# Reading a nanobody interface with RlpA

The target is the bacterial probable endolytic peptidoglycan transglycosylase RlpA.

Target sequence: MGCVSHPRYRGKPITEKPKPSKPSKTVSPSPKYRSSQIGYTSYYAHKFHGRPTASGEIYDMNGLSAAHRELPLGTIIRVTHLSNGKSVVVKVNDRGPFVEGRILDLSLGAAKKLDMVDEGVARVKIEIVKSVN

Starting nanobody, numbered sequentially rather than by an antibody scheme: QWQLVESGGGLVQAGGSLRLSCTASGFISSGFYRGWYRQTAGNEREWVALIKGDGSTNYADSVKGRFTISRDNAKNTVYLQMNSLKPEDTAVYYCTAVDPSRGIFGPPYWGQGTPVTVSS

Computed backbone of the complex, before any changes:
Amino acid sequence: MGCVSHPRYRGKPITEKPKPSKPSKTVSPSPKYRSSQIGYTSYYAHKFHGRPTASGEIYDMNGLSAAHRELPLGTIIRVTHLSNGKSVVVKVNDRGPFVEGRILDLSLGAAKKLDMVDEGVARVKIEIVKSVN
Amino acid sequence: QWQLVESGGGLVQAGGSLRLSCTASGFISSGFYRGWYRQTAGNEREWVALIKGDGSTNYADSVKGRFTISRDNAKNTVYLQMNSLKPEDTAVYYCTAVDPSRGIFGPPYWGQGTPVTVSS
């Protein structure tokens, strides 16, 4: 866990916030998918603009959408860039990426909201905001 | 390898009906989704209707209740029955096929389109 820089990343683990004191809200059924994931994201190449996604929606590079391998199409997720703290809410409307180590590909518009276009690949946390009915 | 060809477009009065067809020139897995999209001049292509591999259907709100998508896998053909047509339905109509396991990274297939004009 030793990092060479100060402050050390270990001192602020990227774990989920401590669970709030037991809310009296309904207990969710066992989810088929994790409520959050950490991994790497990139974004679609410009040439994909106008092509149908796995849901049948048209990929709009200026929109707020994402590809994920397993989350149900239509799922709404919050994506947080772990280095700069910026976040964006997107709809999962496509499948992929099929590259080890990457959990998500973003629309260009979503990647711009995270300030990650120049860096190309960013470490993110994704959290389910709204599941598909 | 295979191509999609739309047909059935034309000029129709408001309130009228048209049936569009989209035939593939080769094998398409019955698991692929088939869809209809439309485009007006100066605008981006918009989704209209989708039929999944299991036969379930979904529609854009603007056409729900008026348009019906169906497929005949033996003929490699999908149809769009368009009833109660309005002038705002005027567009070039395109069909496509989507591999739901690969999405955008699968083959992107569009026909050349069939124009529909609904006069007021």

None of these binders has been made or tested, so all structures and binding effects are predictions.

## CDR3 and its surroundings

Problem 1. Binder V98 rests on target P52. Binder I104 nestles among target Y44, F48, R51, Y59 and D94, its backbone hydrogen-bonding to D94. What do V98->Y and I104->L do together?

Solution. Predicted affinity decreases, so the starting design remains the parent, the best so far. No reliable pose emerges; either the bulky ring or leucine's different branching may spoil the fit.

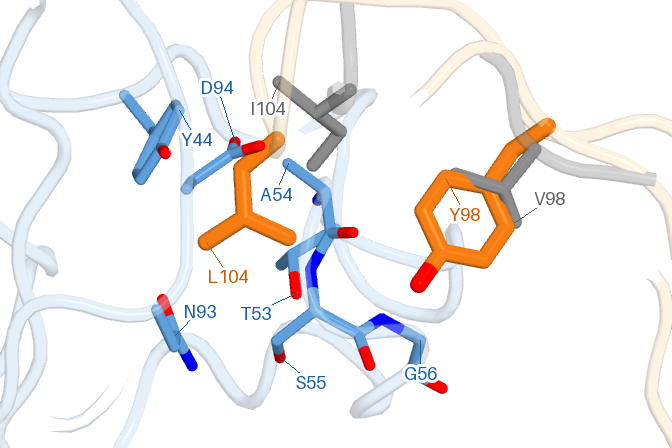
V98->Y and I104->L overlaid on the parent's pose near target Y44, T53 and D94, with old side chains gray, new ones orange and target residues blue. Throughout, dashed lines are the polar contacts of just the one model drawn; the discussion ignores those that don't recur across predictions.

Problem 2. Binder G103 grazes target P52, T53, A54 and D94, binder F105 meets target Y44, F48 and F98, and binder P108 leans on target R51. How do G103->W, F105->W and P108->D fare?

Solution. The combination is predicted to be harmful. Its placement is uncertain, perhaps because two tryptophans crowd the loop.

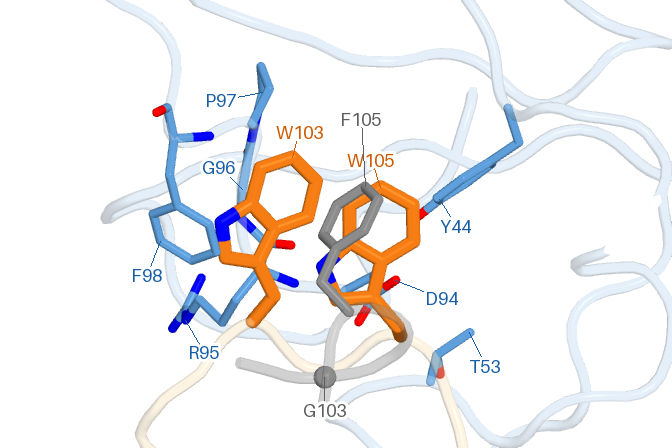
G103->W and F105->W on the parent's pose, near target Y44, D94 and F98.

Problem 3. Binder Y33, in CDR1, brushes target A54, as do binder P100 and G103. What follows from Y33->I, P100->D and G103->I?

Solution. This variant is less likely to bind, by the model, and has no dependable pose. Replacing both proline and glycine could disturb the shape of CDR3.

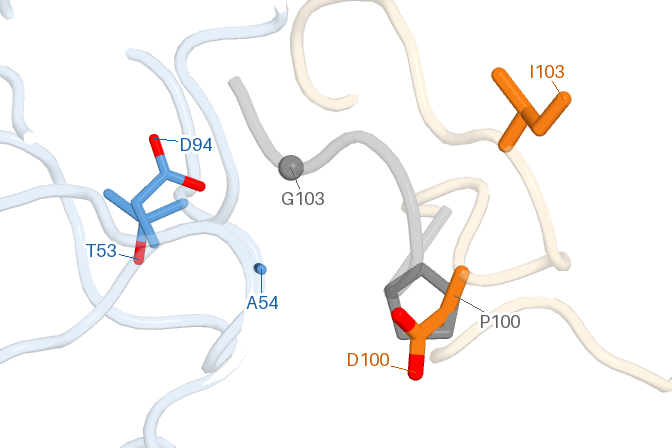
P100->D and G103->I on the parent's pose, near target T53, A54 and D94.

Problem 4. Binder T96 only skims target P52. What does T96->Y do?

Solution. Predicted affinity decreases. With no trustworthy pose, lack of room for a ring is only a plausible explanation.

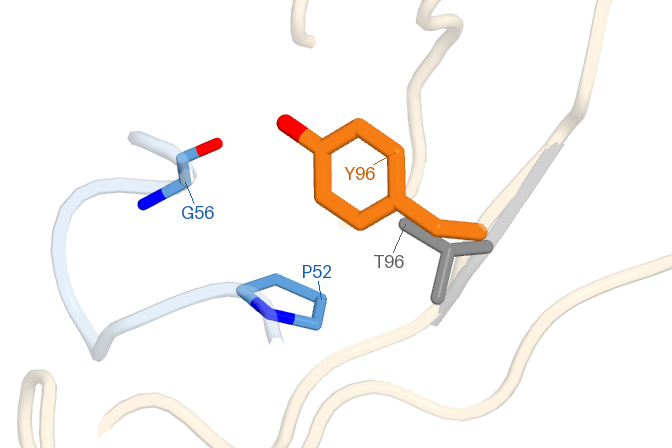
T96->Y on the parent's pose, beside target P52 and G56.

Problem 5. Binder R102 lies against target F98. What is the effect of R102->D?

Solution. The change is predicted to be harmful, and the pose becomes uncertain. Arginine's long, positive side chain suits an aromatic face, a role that short, negative aspartate probably cannot fill.

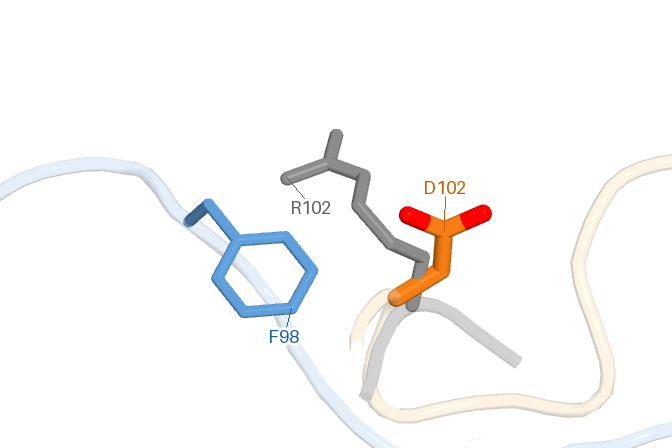
R102->D on the parent's pose, beside target F98.

Problem 6. Binder Y33 grazes target A54, binder S101 skims target R95 and F98, and binder F105 meets target Y44, F48 and F98. What about Y33->R, S101->R and F105->G?

Solution. By the model, binding is less likely. No clear pose results; glycine may leave the target's aromatic patch uncovered, though the arginines could also contribute.

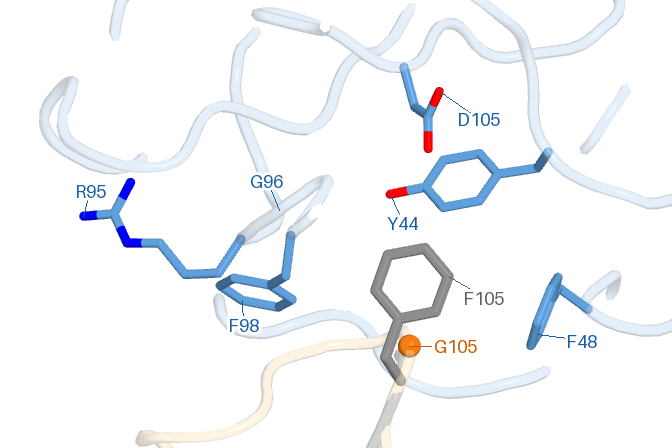
F105->G on the parent's pose, near target Y44, F48 and F98.

Problem 7. Binder V98 sits against target P52. How does V98->M fare?

Solution. Predicted affinity increases greatly, and this variant becomes the parent. M98 only lightly touches target P52, T53 and A54. Binder L50 gains contact with target P52, while binder P108 leaves target R51. Flexible methionine may let the surfaces settle together, but these contacts hardly explain so large a gain.

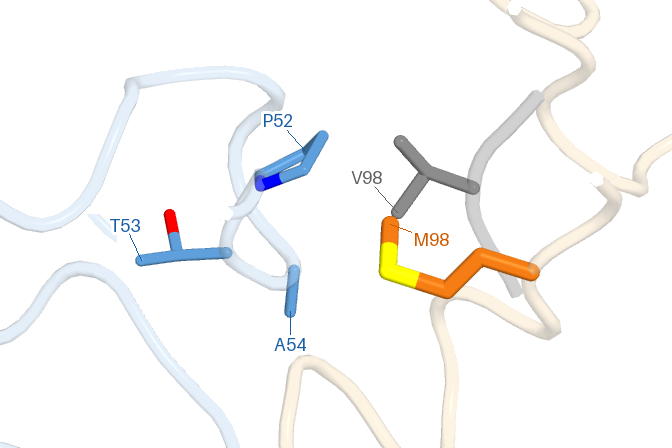
V98->M beside target P52, T53 and A54.

Problem 8. Binder M98 skims target P52 through A54, and binder P100 brushes target A54 and R95. What do M98->Y and P100->S bring?

Solution. The pair is predicted to be very harmful and yields no reliable pose. Both rounds with tyrosine at binder position 98 lose ground, suggesting a poor fit, although neither isolates it.

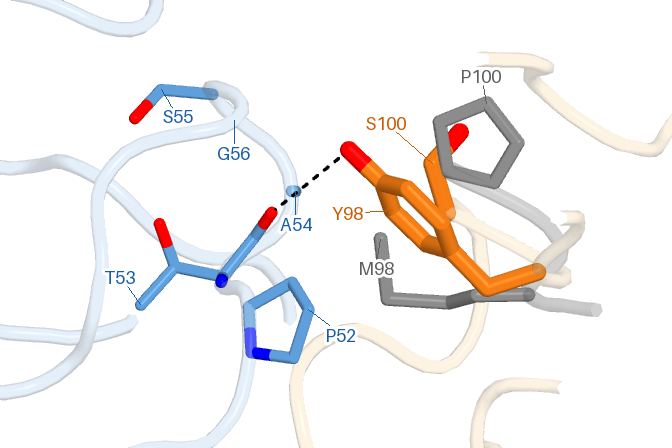
M98->Y and P100->S near target P52 through G56.

## The aromatic patch and the nearby target backbone

Problem 9. In this parent, binder F105 contacts target Y44, F48, F98 and D105. Does F105->Y matter?

Solution. It is predicted to be harmless but no real help, so the parent stays. Tyrosine keeps those contacts, adds target G96 and P97, and hydrogen-bonds to target D105. The cost of taking its hydroxyl out of water may offset the new bond.

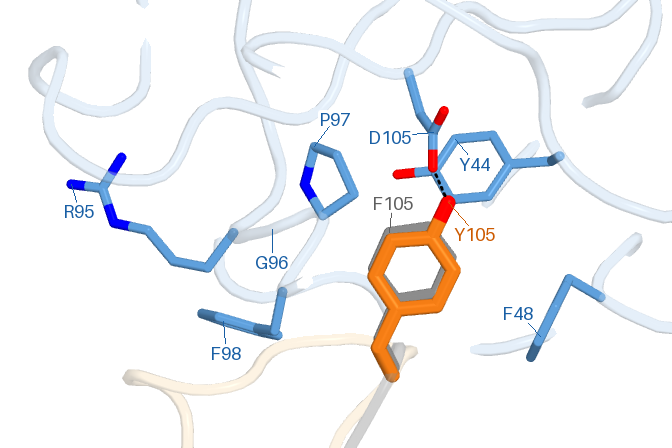
F105->Y among target Y44, F48, F98 and D105.

Problem 10. Binder G103 brushes target A54, D94 and R95, binder I104 fits against target Y44, F48, R51 and D94, and binder P108 now touches target G2. How do G103->I, I104->L and P108->Y fare?

Solution. Predicted affinity decreases sharply. The pose is unresolved; the loop may need glycine's flexibility or isoleucine's shape.

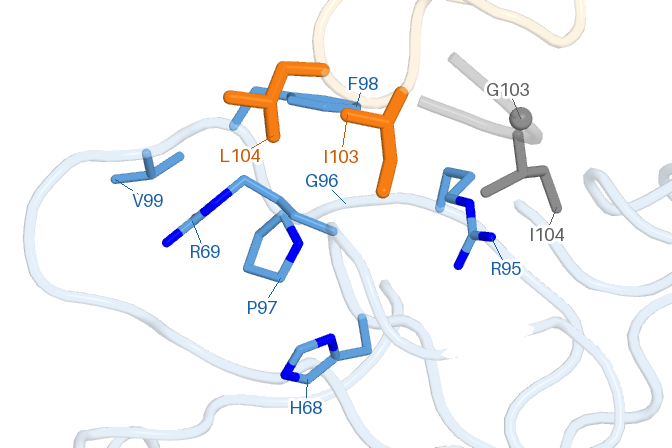
G103->I and I104->L on the parent's pose, near target R69, R95 and F98.

Problem 11. Binder K52, in CDR2, hydrogen-bonds to the backbone of target S55, while binder G103 grazes target A54, D94 and R95. What happens with K52->Y and G103->Q?

Solution. The variant is far less likely to bind, by the model, and cannot be placed reliably. A lost lysine bond or crowding by glutamine could be responsible.

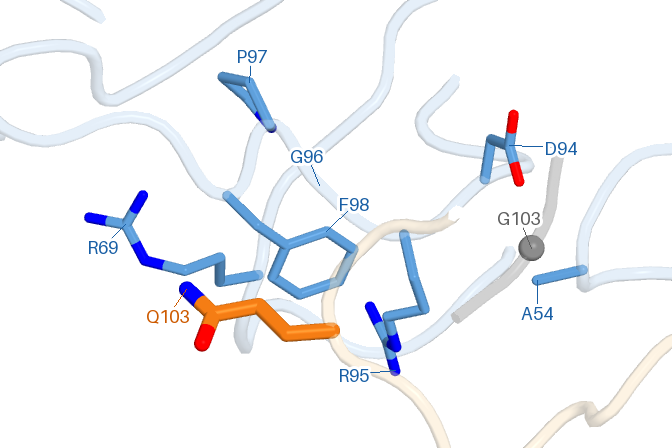
G103->Q on the parent's pose, near target A54, D94 and R95.

Problem 12. Binder Y33 now rests on target A54 and hydrogen-bonds to its backbone. Binder F105 contacts the aromatic patch and target D105. What do Y33->Q and F105->Q do?

Solution. Together they are predicted to be helpful, giving a new parent. Q33 makes only glancing contacts, but Q105 keeps target Y44 and F48 and hydrogen-bonds to target D105. Binder K52 and I104 gain packing against target S55 and P52, respectively. A polar partner for the aspartate may help, though neither change is tested alone.

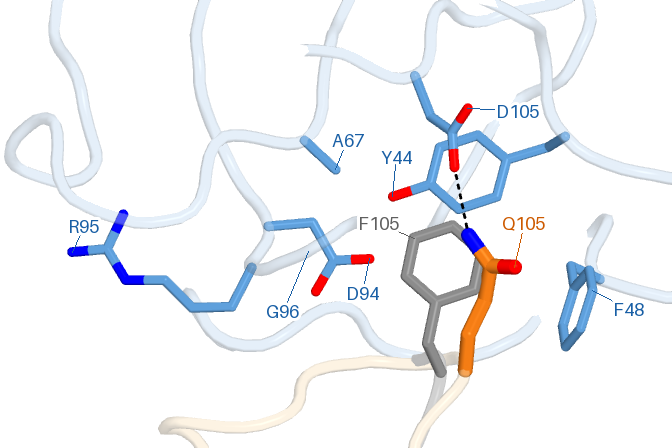
F105->Q among target Y44, F48 and D105.

## Around target F98 and D105

Problem 13. Binder R102 leans on target F98, and binder Q105 bonds to target D105 beside target Y44 and F48. What follows from R102->I and Q105->R?

Solution. There is a large decrease in predicted affinity. R105 keeps the aromatic contacts and forms a salt bridge with target D105, but approaches the target's own R102. Binder I102 scarcely reaches target F98. Charge repulsion, lost packing or both may outweigh the bridge.

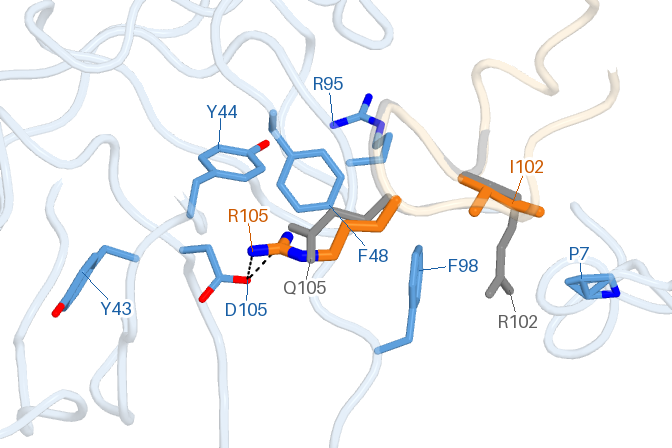
R102->I and Q105->R near target Y44, F98 and D105, with the parent laid onto the new pose.

Problem 14. Binder N58, in CDR2, hydrogen-bonds to the backbone of target G56, and binder R102 meets target F98. How do N58->S and R102->Y fare?

Solution. They are predicted to be harmful. Y102 contacts target K17 and F98, but S58 merely grazes target G56, and binder K52 loses its packing against target S55. Serine may be too short to keep asparagine's bond.

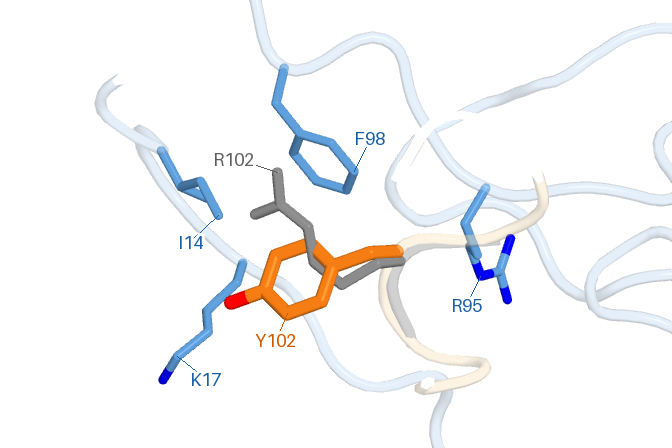
R102->Y near target K17 and F98, with the parent laid onto the new pose.

Problem 15. Binder Q33 skims target P52 through G56, binder Q105 contacts target Y44, F48 and D105, and binder P108 has no consistent partner. What do Q33->Y, Q105->K and P108->L do?

Solution. Predicted affinity increases, and all three changes are kept. Y33 regains its bond to the backbone of target A54. K105 lies against target Y44 and F48 and forms a salt bridge with target D105, while L108 just brushes target R51. Binder I104 adds target T53 and Y59, though binder K52 loses packing against target S55. Lysine plausibly offers a hydrocarbon stem to the rings and a charged tip to the aspartate, but its share of the gain is unknown.

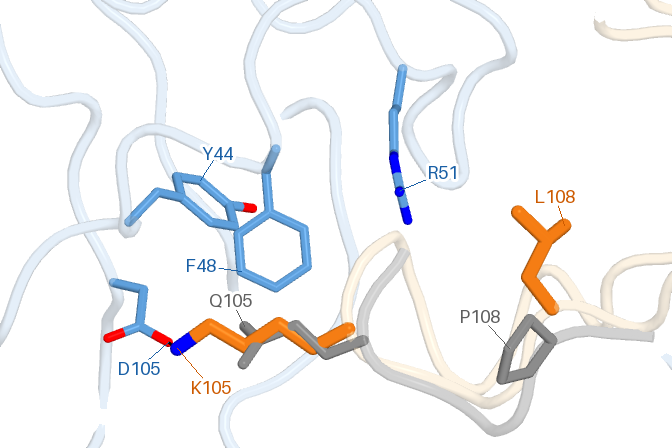
Q105->K and P108->L near target Y44, F48, R51 and D105, with the parent laid onto the new pose.

## The whole interface

The best design of the series carries V98->M, F105->K and P108->L. By the model, it is far more likely to bind than the start, and its pose is confidently predicted.

Its sequence: QWQLVESGGGLVQAGGSLRLSCTASGFISSGFYRGWYRQTAGNEREWVALIKGDGSTNYADSVKGRFTISRDNAKNTVYLQMNSLKPEDTAVYYCTAMDPSRGIKGPLYWGQGTPVTVSS

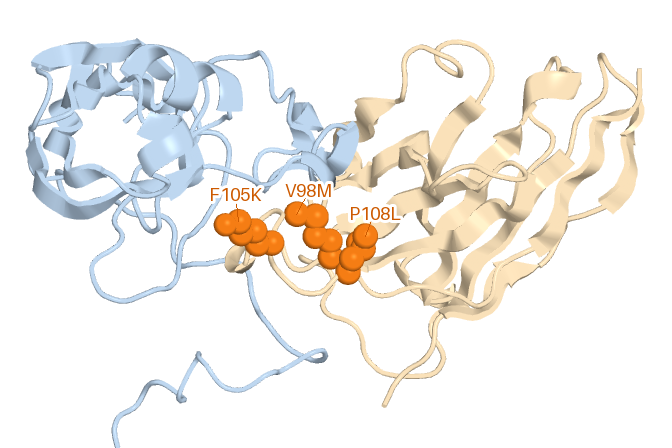
The final complex, with the target pale blue, the binder pale orange and side chains that differ from the start as orange spheres.

The predictions favor a CDR3 anchored by I104, whose hydrophobic side chain sits among target Y44, F48 and Y59 while its backbone bonds to target D94. Binder position 105 appears best served by a side chain that both lies against target Y44 and F48 and offers target D105 a polar or positive tip, as glutamine and lysine do. Methionine is favored at binder position 98, the only gain traced to a single change, and arginine at binder position 102, against target F98.

Outside CDR3, the favored design holds the backbone of target A54, S55 and G56 through hydrogen bonds from binder Y33, K52 and N58. Binder Y37, W47 and L50 add aromatic and aliphatic packing across target R51, P52, G56 and I58.

The predictions disfavor tyrosine at binder position 96 and aspartate at 102. Less firmly, because these changes come only in groups, they argue against giving the binder tyrosine at 98, leucine at 104, or tryptophan, glycine or arginine at 105, and against replacing its P100 or G103.